# Fitting a minibinder to acyl carrier protein

How does a small protein grip a surface where hydrophobic side chains lie among acidic and polar ones? Burying nonpolar surface is generally favorable, but polar groups stripped of water need new partners. This site on acyl carrier protein from Pseudomonadota poses that problem for a 94-residue minibinder. All structures and binding effects described here are computed predictions, not experimental measurements.

Target sequence: MMSIIEELQPIFRSVFEDTGLIVTREMSANDVENWDSLNHITLIVEIELHTGLTLTTEDLMNLANVGDFIDMLESKGFIPNGAG

Starting binder: MDLEARLLALLSPALREAVERVIRERAERGFPAMFEGLPPGSVERVRRRYGSPDADLREIARELEARESDPDEIAGEIFLIMLEFAREYARRNR

Predicted structure:
Amino acid sequence: MMSIIEELQPIFRSVFEDTGLIVTREMSANDVENWDSLNHITLIVEIELHTGLTLTTEDLMNLANVGDFIDMLESKGFIPNGAG
Amino acid sequence: MDLEARLLALLSPALREAVERVIRERAERGFPAMFEGLPPGSVERVRRRYGSPDADLREIARELEARESDPDEIAGEIFLIMLEFAREYARRNR
């Protein structure tokens, strides 16, 4: 069974150009050296393309870490491809 | 030169330096910091007025500077402009 983190990890690795990146719920921008404004925006857009969702600024404002981001995606109806 | 740098270069030097400092400090603090200081209505204004890759950056810079907005507000609006440009670019090129 694939978790949301496992499904999204390739996107994080691609955006941050780190094939060994391990994504965790606790991970934040402070944990990734090149998580700057541009890469943050790229990540948002790539996730929108992957999920088909449109994320509002309100959706994004209160996220402290990846776990909050994942919880927000689930609340908007995202269902991982491999999760049944 | 990326959109952020191009837009910042069009601001007056003193304002540019202040806004650049805010952007750096926010990037060091993570997700929530990137949206701090946004004035009411910013999301709607940015989407309506600035949300196209065809937008005139000089006009945008003039409007940002003409408002008596502090550097925190300008930094937040620049981030929103970058996000809307990226969304529109992706829609046009998918």

Each trial makes replacements in the running best, which is initially the starting binder. Replaced residues always belong to the binder, and the residues they touch belong to the target.

## The binder's contact loop and helix 5

Trial 1. What follows from changing phenylalanine 35 to leucine, leucine 38 to phenylalanine, phenylalanine 79 to asparagine and leucine 83 to aspartate? Phe35 rests on the target's Thr57, Leu60 and Met61, Phe79 on Ser37, His40 and Ile41, and Leu83 on Ile44. Binder Leu38 has no consistent partner.

Prediction: The set is predicted to be deleterious, leaving no reliable bound arrangement. Polar groups facing two isoleucines are a plausible cause, though no replacement is tested alone.

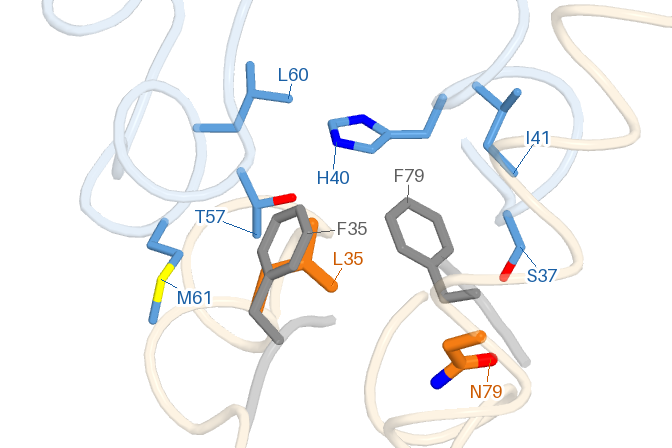
Phenylalanine 35 to leucine and phenylalanine 79 to asparagine are overlaid on the earlier pose, with old side chains gray, new ones orange, and target residues, including Ile41 and Leu60, blue. The close-ups each come from a single predicted structure, whose polar contacts are dashed; the description keeps to bonds found in a majority of the models.

Trial 2. What about phenylalanine 35 to valine with arginine 87 to methionine? Phe35 covers the target's Leu60 patch, while Arg87 forms a salt bridge with Glu48 and a hydrogen bond to the Leu55 backbone.

Prediction: The pair is predicted to be damaging, and the binder cannot be placed with confidence. Methionine cannot reproduce arginine's polar bonds, and valine has less reach than phenylalanine; either could matter.

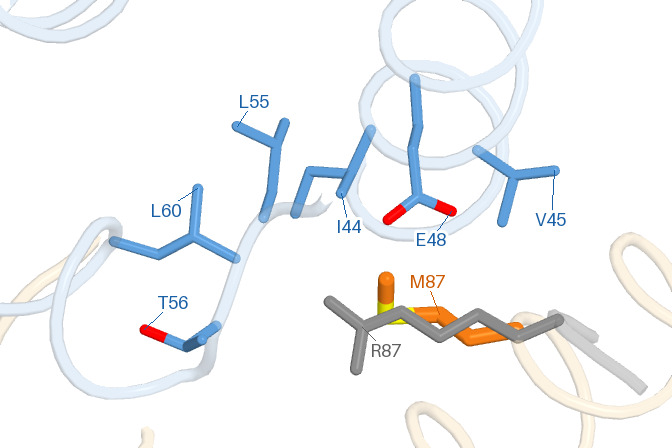
Arginine 87 to methionine is shown near target Glu48 and Leu55.

Trial 3. How does the binder fare with phenylalanine 31 to leucine and arginine 87 to glutamine? Phe31 touches the target's Trp35, His40, Leu63 and Asn65, and Arg87 holds Glu48 and Leu55.

Prediction: This is predicted to be tolerated, but is not carried forward. Leu31 retains Trp35 and His40, while Gln87 hydrogen-bonds to Glu48 and the Leu55 backbone. Neutral hydrogen bonding can apparently stand in for the salt bridge.

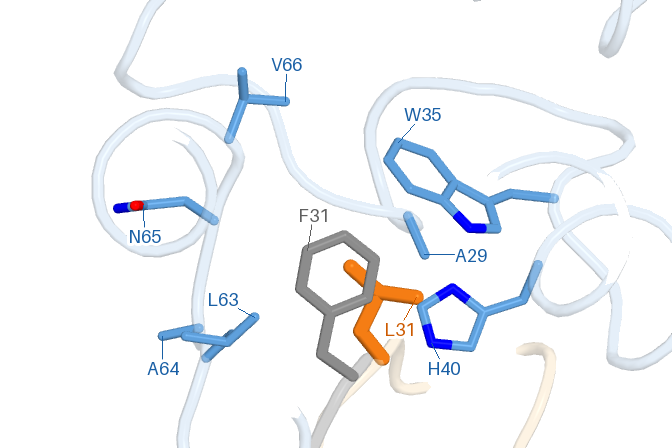
Phenylalanine 31 to leucine is shown with target Trp35, His40 and Leu63.

Trial 4. What if arginine 87 to glutamine accompanies phenylalanine 31 to valine, leucine 80 to methionine and leucine 83 to phenylalanine? The old residues meet the target at Glu48, Trp35, Thr57 and Ile44, respectively.

Prediction: The combination is predicted to be deleterious, with no dependable pose. Since Gln87 is tolerated in trial 3, suspicion falls on the others: valine may be too short, or phenylalanine too bulky.

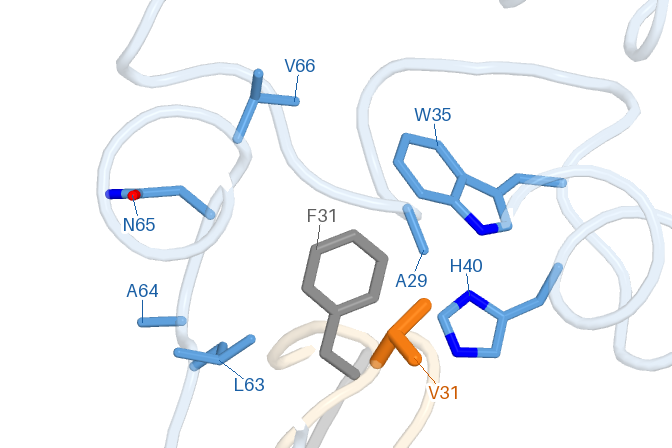
Phenylalanine 31 to valine appears beside target Trp35, His40 and Leu63.

Trial 5. What is the effect of phenylalanine 79 to isoleucine and arginine 87 to aspartate? Phe79 lies against the target's Ser37, His40 and Ile41, and Arg87 pairs with Glu48.

Prediction: The effect is predicted to be damaging, and the binding geometry becomes uncertain. Aspartate probably repels the target's Glu48, although losing the ring at 79 may contribute.

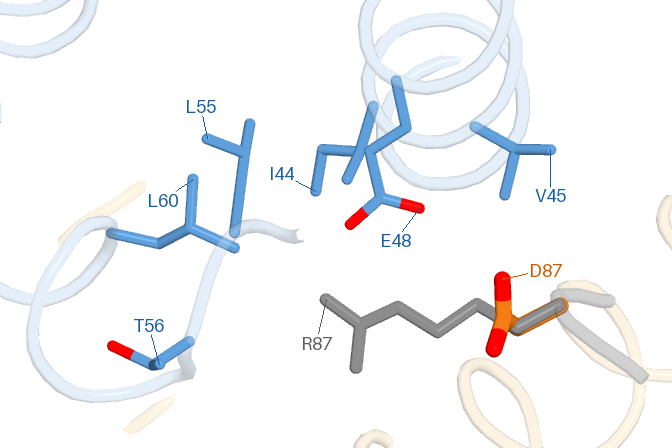
Arginine 87 to aspartate is overlaid on the earlier pose near target Glu48 and Leu55.

Trial 6. What comes of alanine 27 to valine, phenylalanine 31 to methionine, phenylalanine 35 to tyrosine and arginine 87 to asparagine? Ala27 grazes the target's Trp35, while the others engage the areas around His40, Leu60 and Glu48, respectively.

Prediction: Together they are predicted to be deleterious, and no convincing complex emerges. Asparagine may fall short of partners that arginine and glutamine reach, but several contact points change at once.

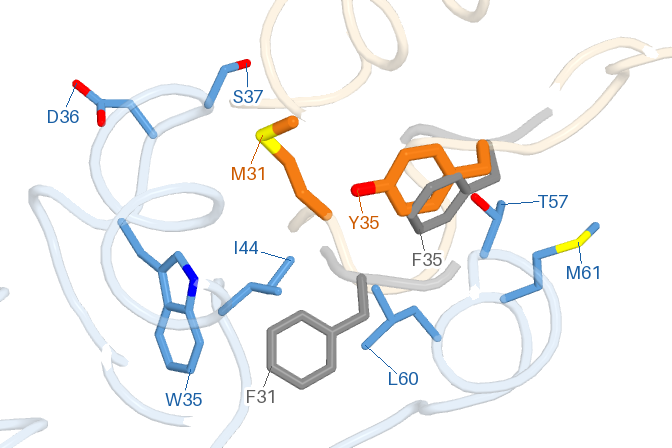
Phenylalanine 31 to methionine and phenylalanine 35 to tyrosine are overlaid on the earlier pose near target Trp35 and Leu60.

Trial 7. How do glutamate 4 to phenylalanine, proline 32 to valine, methionine 34 to lysine and phenylalanine 35 to leucine fare? Glu4 brushes the target's Ser37, Pro32 meets Leu63 and Ala64, Met34 meets His40, and Phe35 covers the Leu60 patch.

Prediction: They are predicted to be damaging, with no trustworthy placement. Removing proline may loosen the loop, and leucine may cover less surface than the ring.

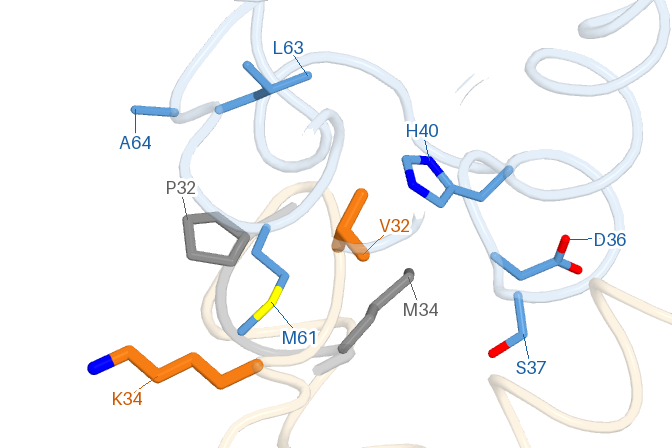
Methionine 34 to lysine and proline 32 to valine appear with target His40, Leu63 and Ala64.

Trial 8. What happens with just methionine 34 to lysine and phenylalanine 35 to tyrosine? Met34 leans on the target's His40, and Phe35 on Thr57, Leu60 and Met61.

Prediction: The pair is predicted to be neutral, so the running best stands. Lys34 keeps His40 and adds a hydrogen bond to Ser37, while Tyr35 retains only Leu60. The gain and loss may offset each other.

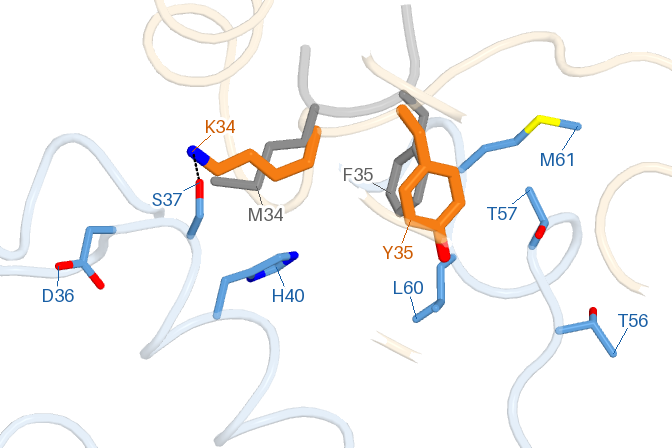
Phenylalanine 35 to tyrosine and methionine 34 to lysine appear with target Ser37, His40 and Leu60.

Trial 9. What results from arginine 29 to serine, methionine 34 to serine, methionine 82 to aspartate and leucine 83 to valine? Arg29 skims the target's Asn30, and the others sit against His40, Ile41 and Ile44, respectively.

Prediction: The set is predicted to be deleterious and yields no reliable pose. Shorter side chains and a charge beside the target's Ile41 could both undermine hydrophobic packing.

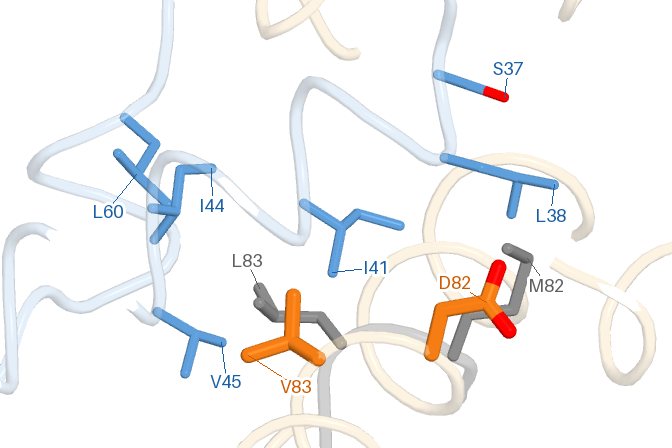
Leucine 83 to valine and methionine 82 to aspartate are shown near target Ile41 and Ile44.

Trial 10. What if phenylalanine 35 to tyrosine comes with leucine 83 to asparagine? Phe35 occupies the target's Leu60 patch, and Leu83 touches Ile44.

Prediction: This is predicted to be damaging, leaving the binder's position unresolved. Tyr35 is tolerated alongside Lys34 in trial 8, so the likelier cause is a polar amide facing the target's Ile44. The starting binder remains the running best.

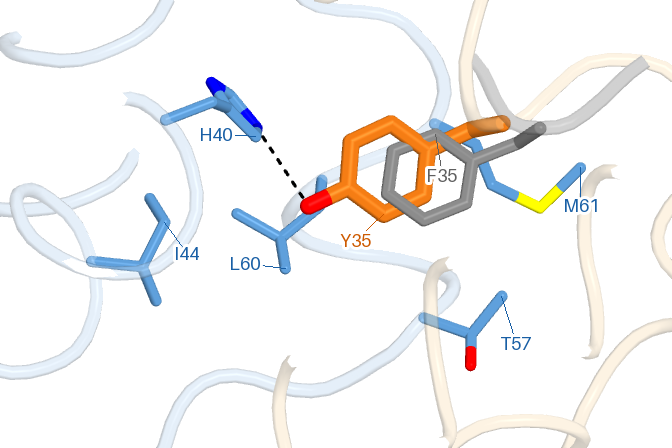
Phenylalanine 35 to tyrosine appears beside target Thr57, Leu60 and Met61.

## Helix 2, the loop and the target's Trp35 region

Trial 11. What do alanine 27 to leucine and methionine 82 to glutamine do? Ala27 scarcely reaches the target's Trp35, and Met82 rests on Ile41.

Prediction: They are predicted to be beneficial, and both enter the running best. Leu27 meets the target's Asp36, and Gln82 keeps Ile41. Binder Glu4 gains a hydrogen bond to Ser37 and binder Gly30 a backbone bond with Ala29, while binder Pro32 and Leu80 lose their earlier packing. The longer side chain at 27 may reseat the loop, but its role is not isolated.

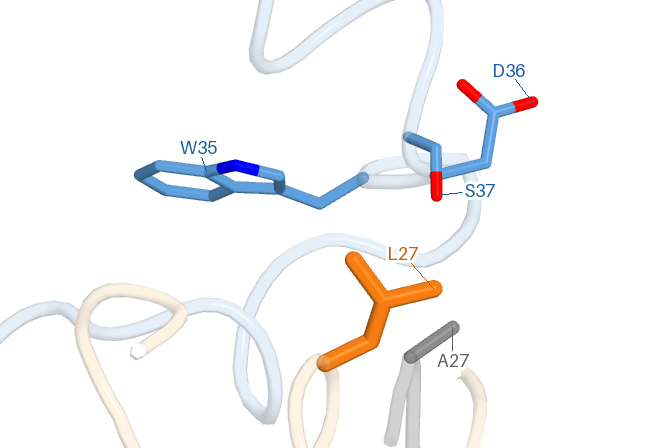
Alanine 27 to leucine is shown with target Trp35, Asp36 and Ser37.

Trial 12. How do isoleucine 23 to tryptophan and glutamate 73 to valine affect this design? Ile23 lightly touches the target's Ser37, and Glu73 has no regular partner.

Prediction: The pair is predicted to be deleterious and is dropped. Trp23 packs only against Ser37, and Val73 makes no lasting contact. Binder Gly30 loses its bond with Ala29 and binder Phe79 a contact with Ile44, losses that may outweigh the ring's modest packing.

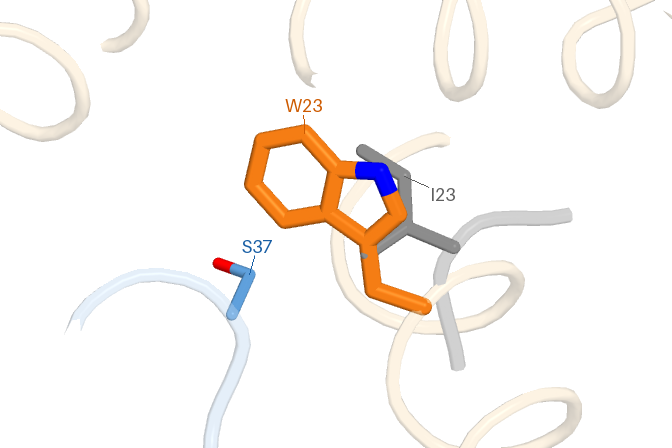
Isoleucine 23 to tryptophan is shown beside target Ser37.

Trial 13. What if isoleucine 23 to tryptophan is paired with arginine 26 to glutamate? Ile23 again grazes the target's Ser37, and Arg26 lacks a consistent contact.

Prediction: This pairing is predicted to be advantageous and becomes the running best. Trp23 now spreads across the target's Trp35, Asp36, Ser37 and His40. Binder Leu27 shifts from Asp36 to Ala29, and backbone hydrogen bonds link it to Asn30 and binder Pro32 to His40. Glu26 has no steady partner, so the contrast with trial 12 suggests that tryptophan helps when its surroundings let it seat fully.

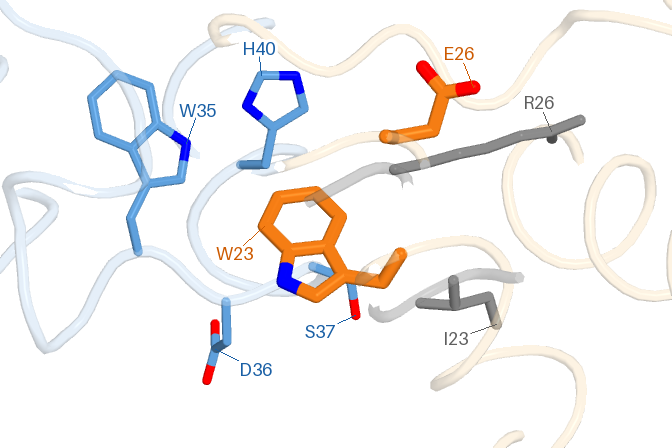
Isoleucine 23 to tryptophan and arginine 26 to glutamate appear with target Trp35, Asp36, Ser37 and His40.

Trial 14. What about phenylalanine 31 to tyrosine, alanine 33 to serine, methionine 34 to phenylalanine and alanine 86 to leucine? Phe31 nestles among the target's Trp35, His40, Leu63, Asn65, Val66 and Phe69. Ala33 touches Met61, Met34 skims Ser37, and Ala86 brushes Ile41 and Val45.

Prediction: The set is predicted to be damaging and is discarded. Tyr31 keeps those neighbors but moves its backbone hydrogen bond from Leu63 to Ala64. Ser33 makes only glancing contacts, Phe34 meets Ser37 and His40, and Leu86 reaches Ile41. Binder Trp23 loses Trp35, Asp36 and His40, perhaps because Phe34 competes for the same surface.

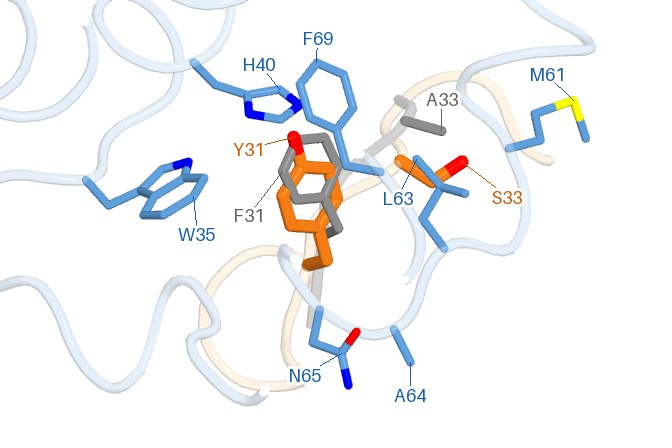
Phenylalanine 31 to tyrosine and alanine 33 to serine appear with target Trp35, Met61 and Ala64.

## The rim, helix 2 and the surrounding scaffold

Trial 15. What follows from aspartate 2 to serine, aspartate 72 to arginine, glutamate 73 to valine and phenylalanine 85 to methionine? None consistently touches the target.

Prediction: The set is predicted to be beneficial, and all four are carried forward. The new residues also lack steady partners. Binder Phe35 regains Met61, while binder Phe31 and Pro32 lose packing against Val66 and His40. These contacts do not explain the result, though a less negative binder may suit this acidic target.

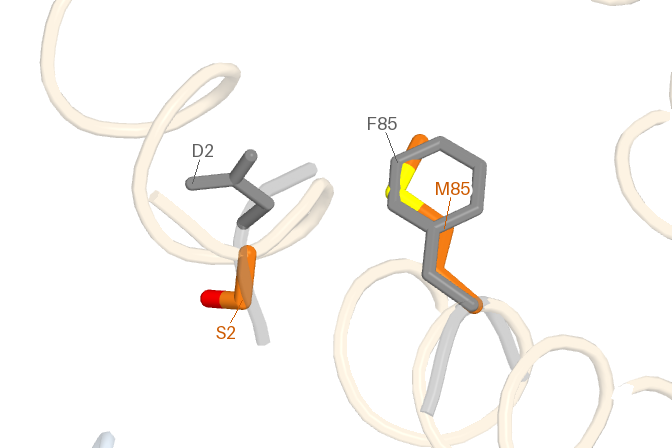
Aspartate 2 to serine and phenylalanine 85 to methionine are shown with no target residue nearby.

Trial 16. What do leucine 3 to alanine and arginine 58 to glutamate do? Neither old residue holds a target contact.

Prediction: They are predicted to be neutral and are not kept. Neither new residue engages the target, though binder Phe31 gains a backbone bond with Leu63 and binder Pro32 packs against His40. Added negative charge has no evident cost here, which cautions against explaining trial 15 by net charge alone.

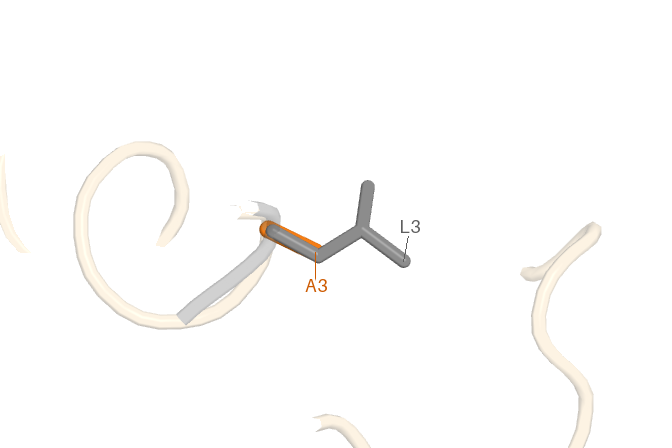
Leucine 3 to alanine is shown with no target residue in range.

Trial 17. How does the binder respond to tryptophan 23 to alanine and glutamate 68 to histidine? Trp23 covers the target's Trp35, Asp36, Ser37 and His40, while Glu68 has no stable contact.

Prediction: The pair is predicted to be severely damaging and is rejected. Neither new residue holds the target, and binder Leu27 trades Ala29 and Asn30 for Asp36. Losing the broad indole ring is the likeliest cause, although His68 is not tested separately.

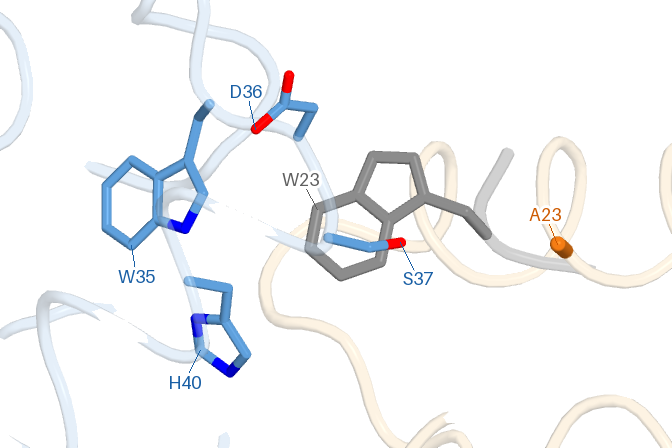
Tryptophan 23 to alanine appears with target Trp35, Asp36, Ser37 and His40.

Trial 18. What comes of glutamate 4 to phenylalanine and arginine 94 to phenylalanine? Glu4 lies against the target's Leu38, and Arg94 against Leu49.

Prediction: These replacements are predicted to be strongly deleterious and are not adopted. Phe4 only grazes Ser37 and Leu38, while Phe94 keeps Leu49. Binder Ala33 and Phe35 lose Met61, and binder Phe79 loses His40, suggesting that changes at the rim disturb the central fit.

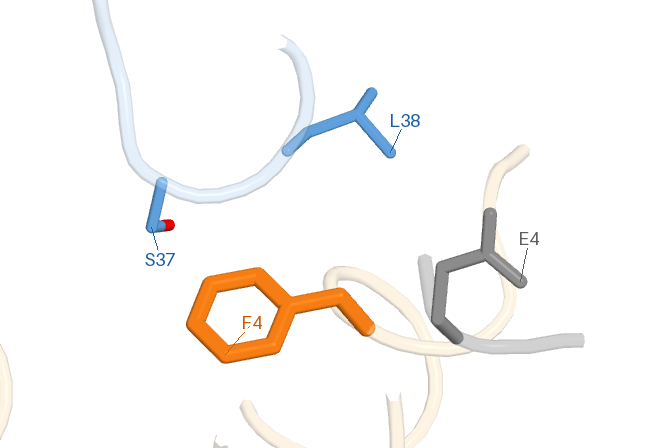
Glutamate 4 to phenylalanine is shown near target Ser37 and Leu38.

Trial 19. What is the effect of valine 46 to isoleucine and glutamate 88 to alanine? Neither position has a regular target partner.

Prediction: The pair is predicted to be tolerated, leaving the running best unchanged. Binder Pro32 gains packing against His40, but neither new residue engages the target, which probably explains the lack of effect.

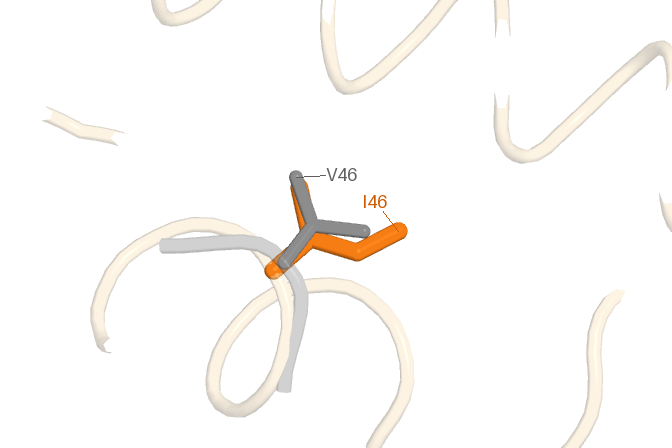
Valine 46 to isoleucine is shown with no target residue close by.

## The whole interface

The overall best is the design from trial 15, predicted to be far better than the start, with a confidently modelled interface. It carries Leu27 and Gln82 from trial 11, Trp23 and Glu26 from trial 13, and Ser2, Arg72, Val73 and Met85 from trial 15.

Final binder: MSLEARLLALLSPALREAVERVWREELERGFPAMFEGLPPGSVERVRRRYGSPDADLREIARELEARESDPRVIAGEIFLIQLEMAREYARRNR

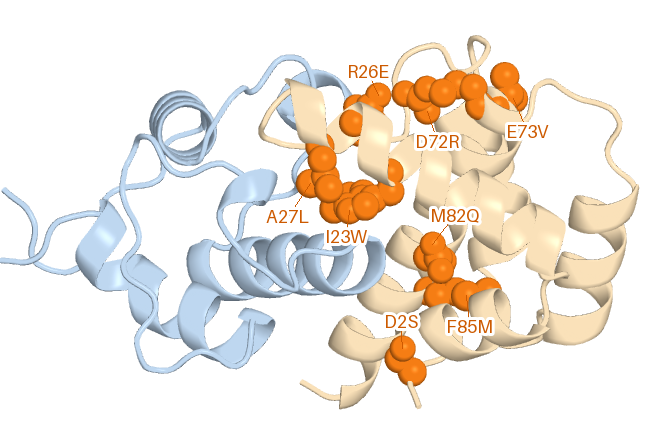
The final complex shows the target in pale blue and the binder in pale orange, with side chains that differ from the start as orange spheres.

The predictions favor a broad hydrophobic center with polar bonds at its edges. They favor a fully seated tryptophan at binder position 23, across the target's Trp35, Asp36, Ser37 and His40. Position 31 suits a sizable hydrophobic side chain between the target's Trp35 and Leu63, and position 35 an aromatic ring against Leu60. On helix 5, they favor Phe79 against the target's His40 and Ile41, Leu83 against Ile44, and a long hydrogen-bond donor at 87, arginine or glutamine, for Glu48 and the Leu55 backbone.

Because every trial combines replacements, what to avoid is an inference. The predictions disfavor designs with a small residue at binder position 23, polar residues at 79 or 83, aspartate at 82 or 87, or new aromatic bulk at 34 or at rim positions 4 and 94.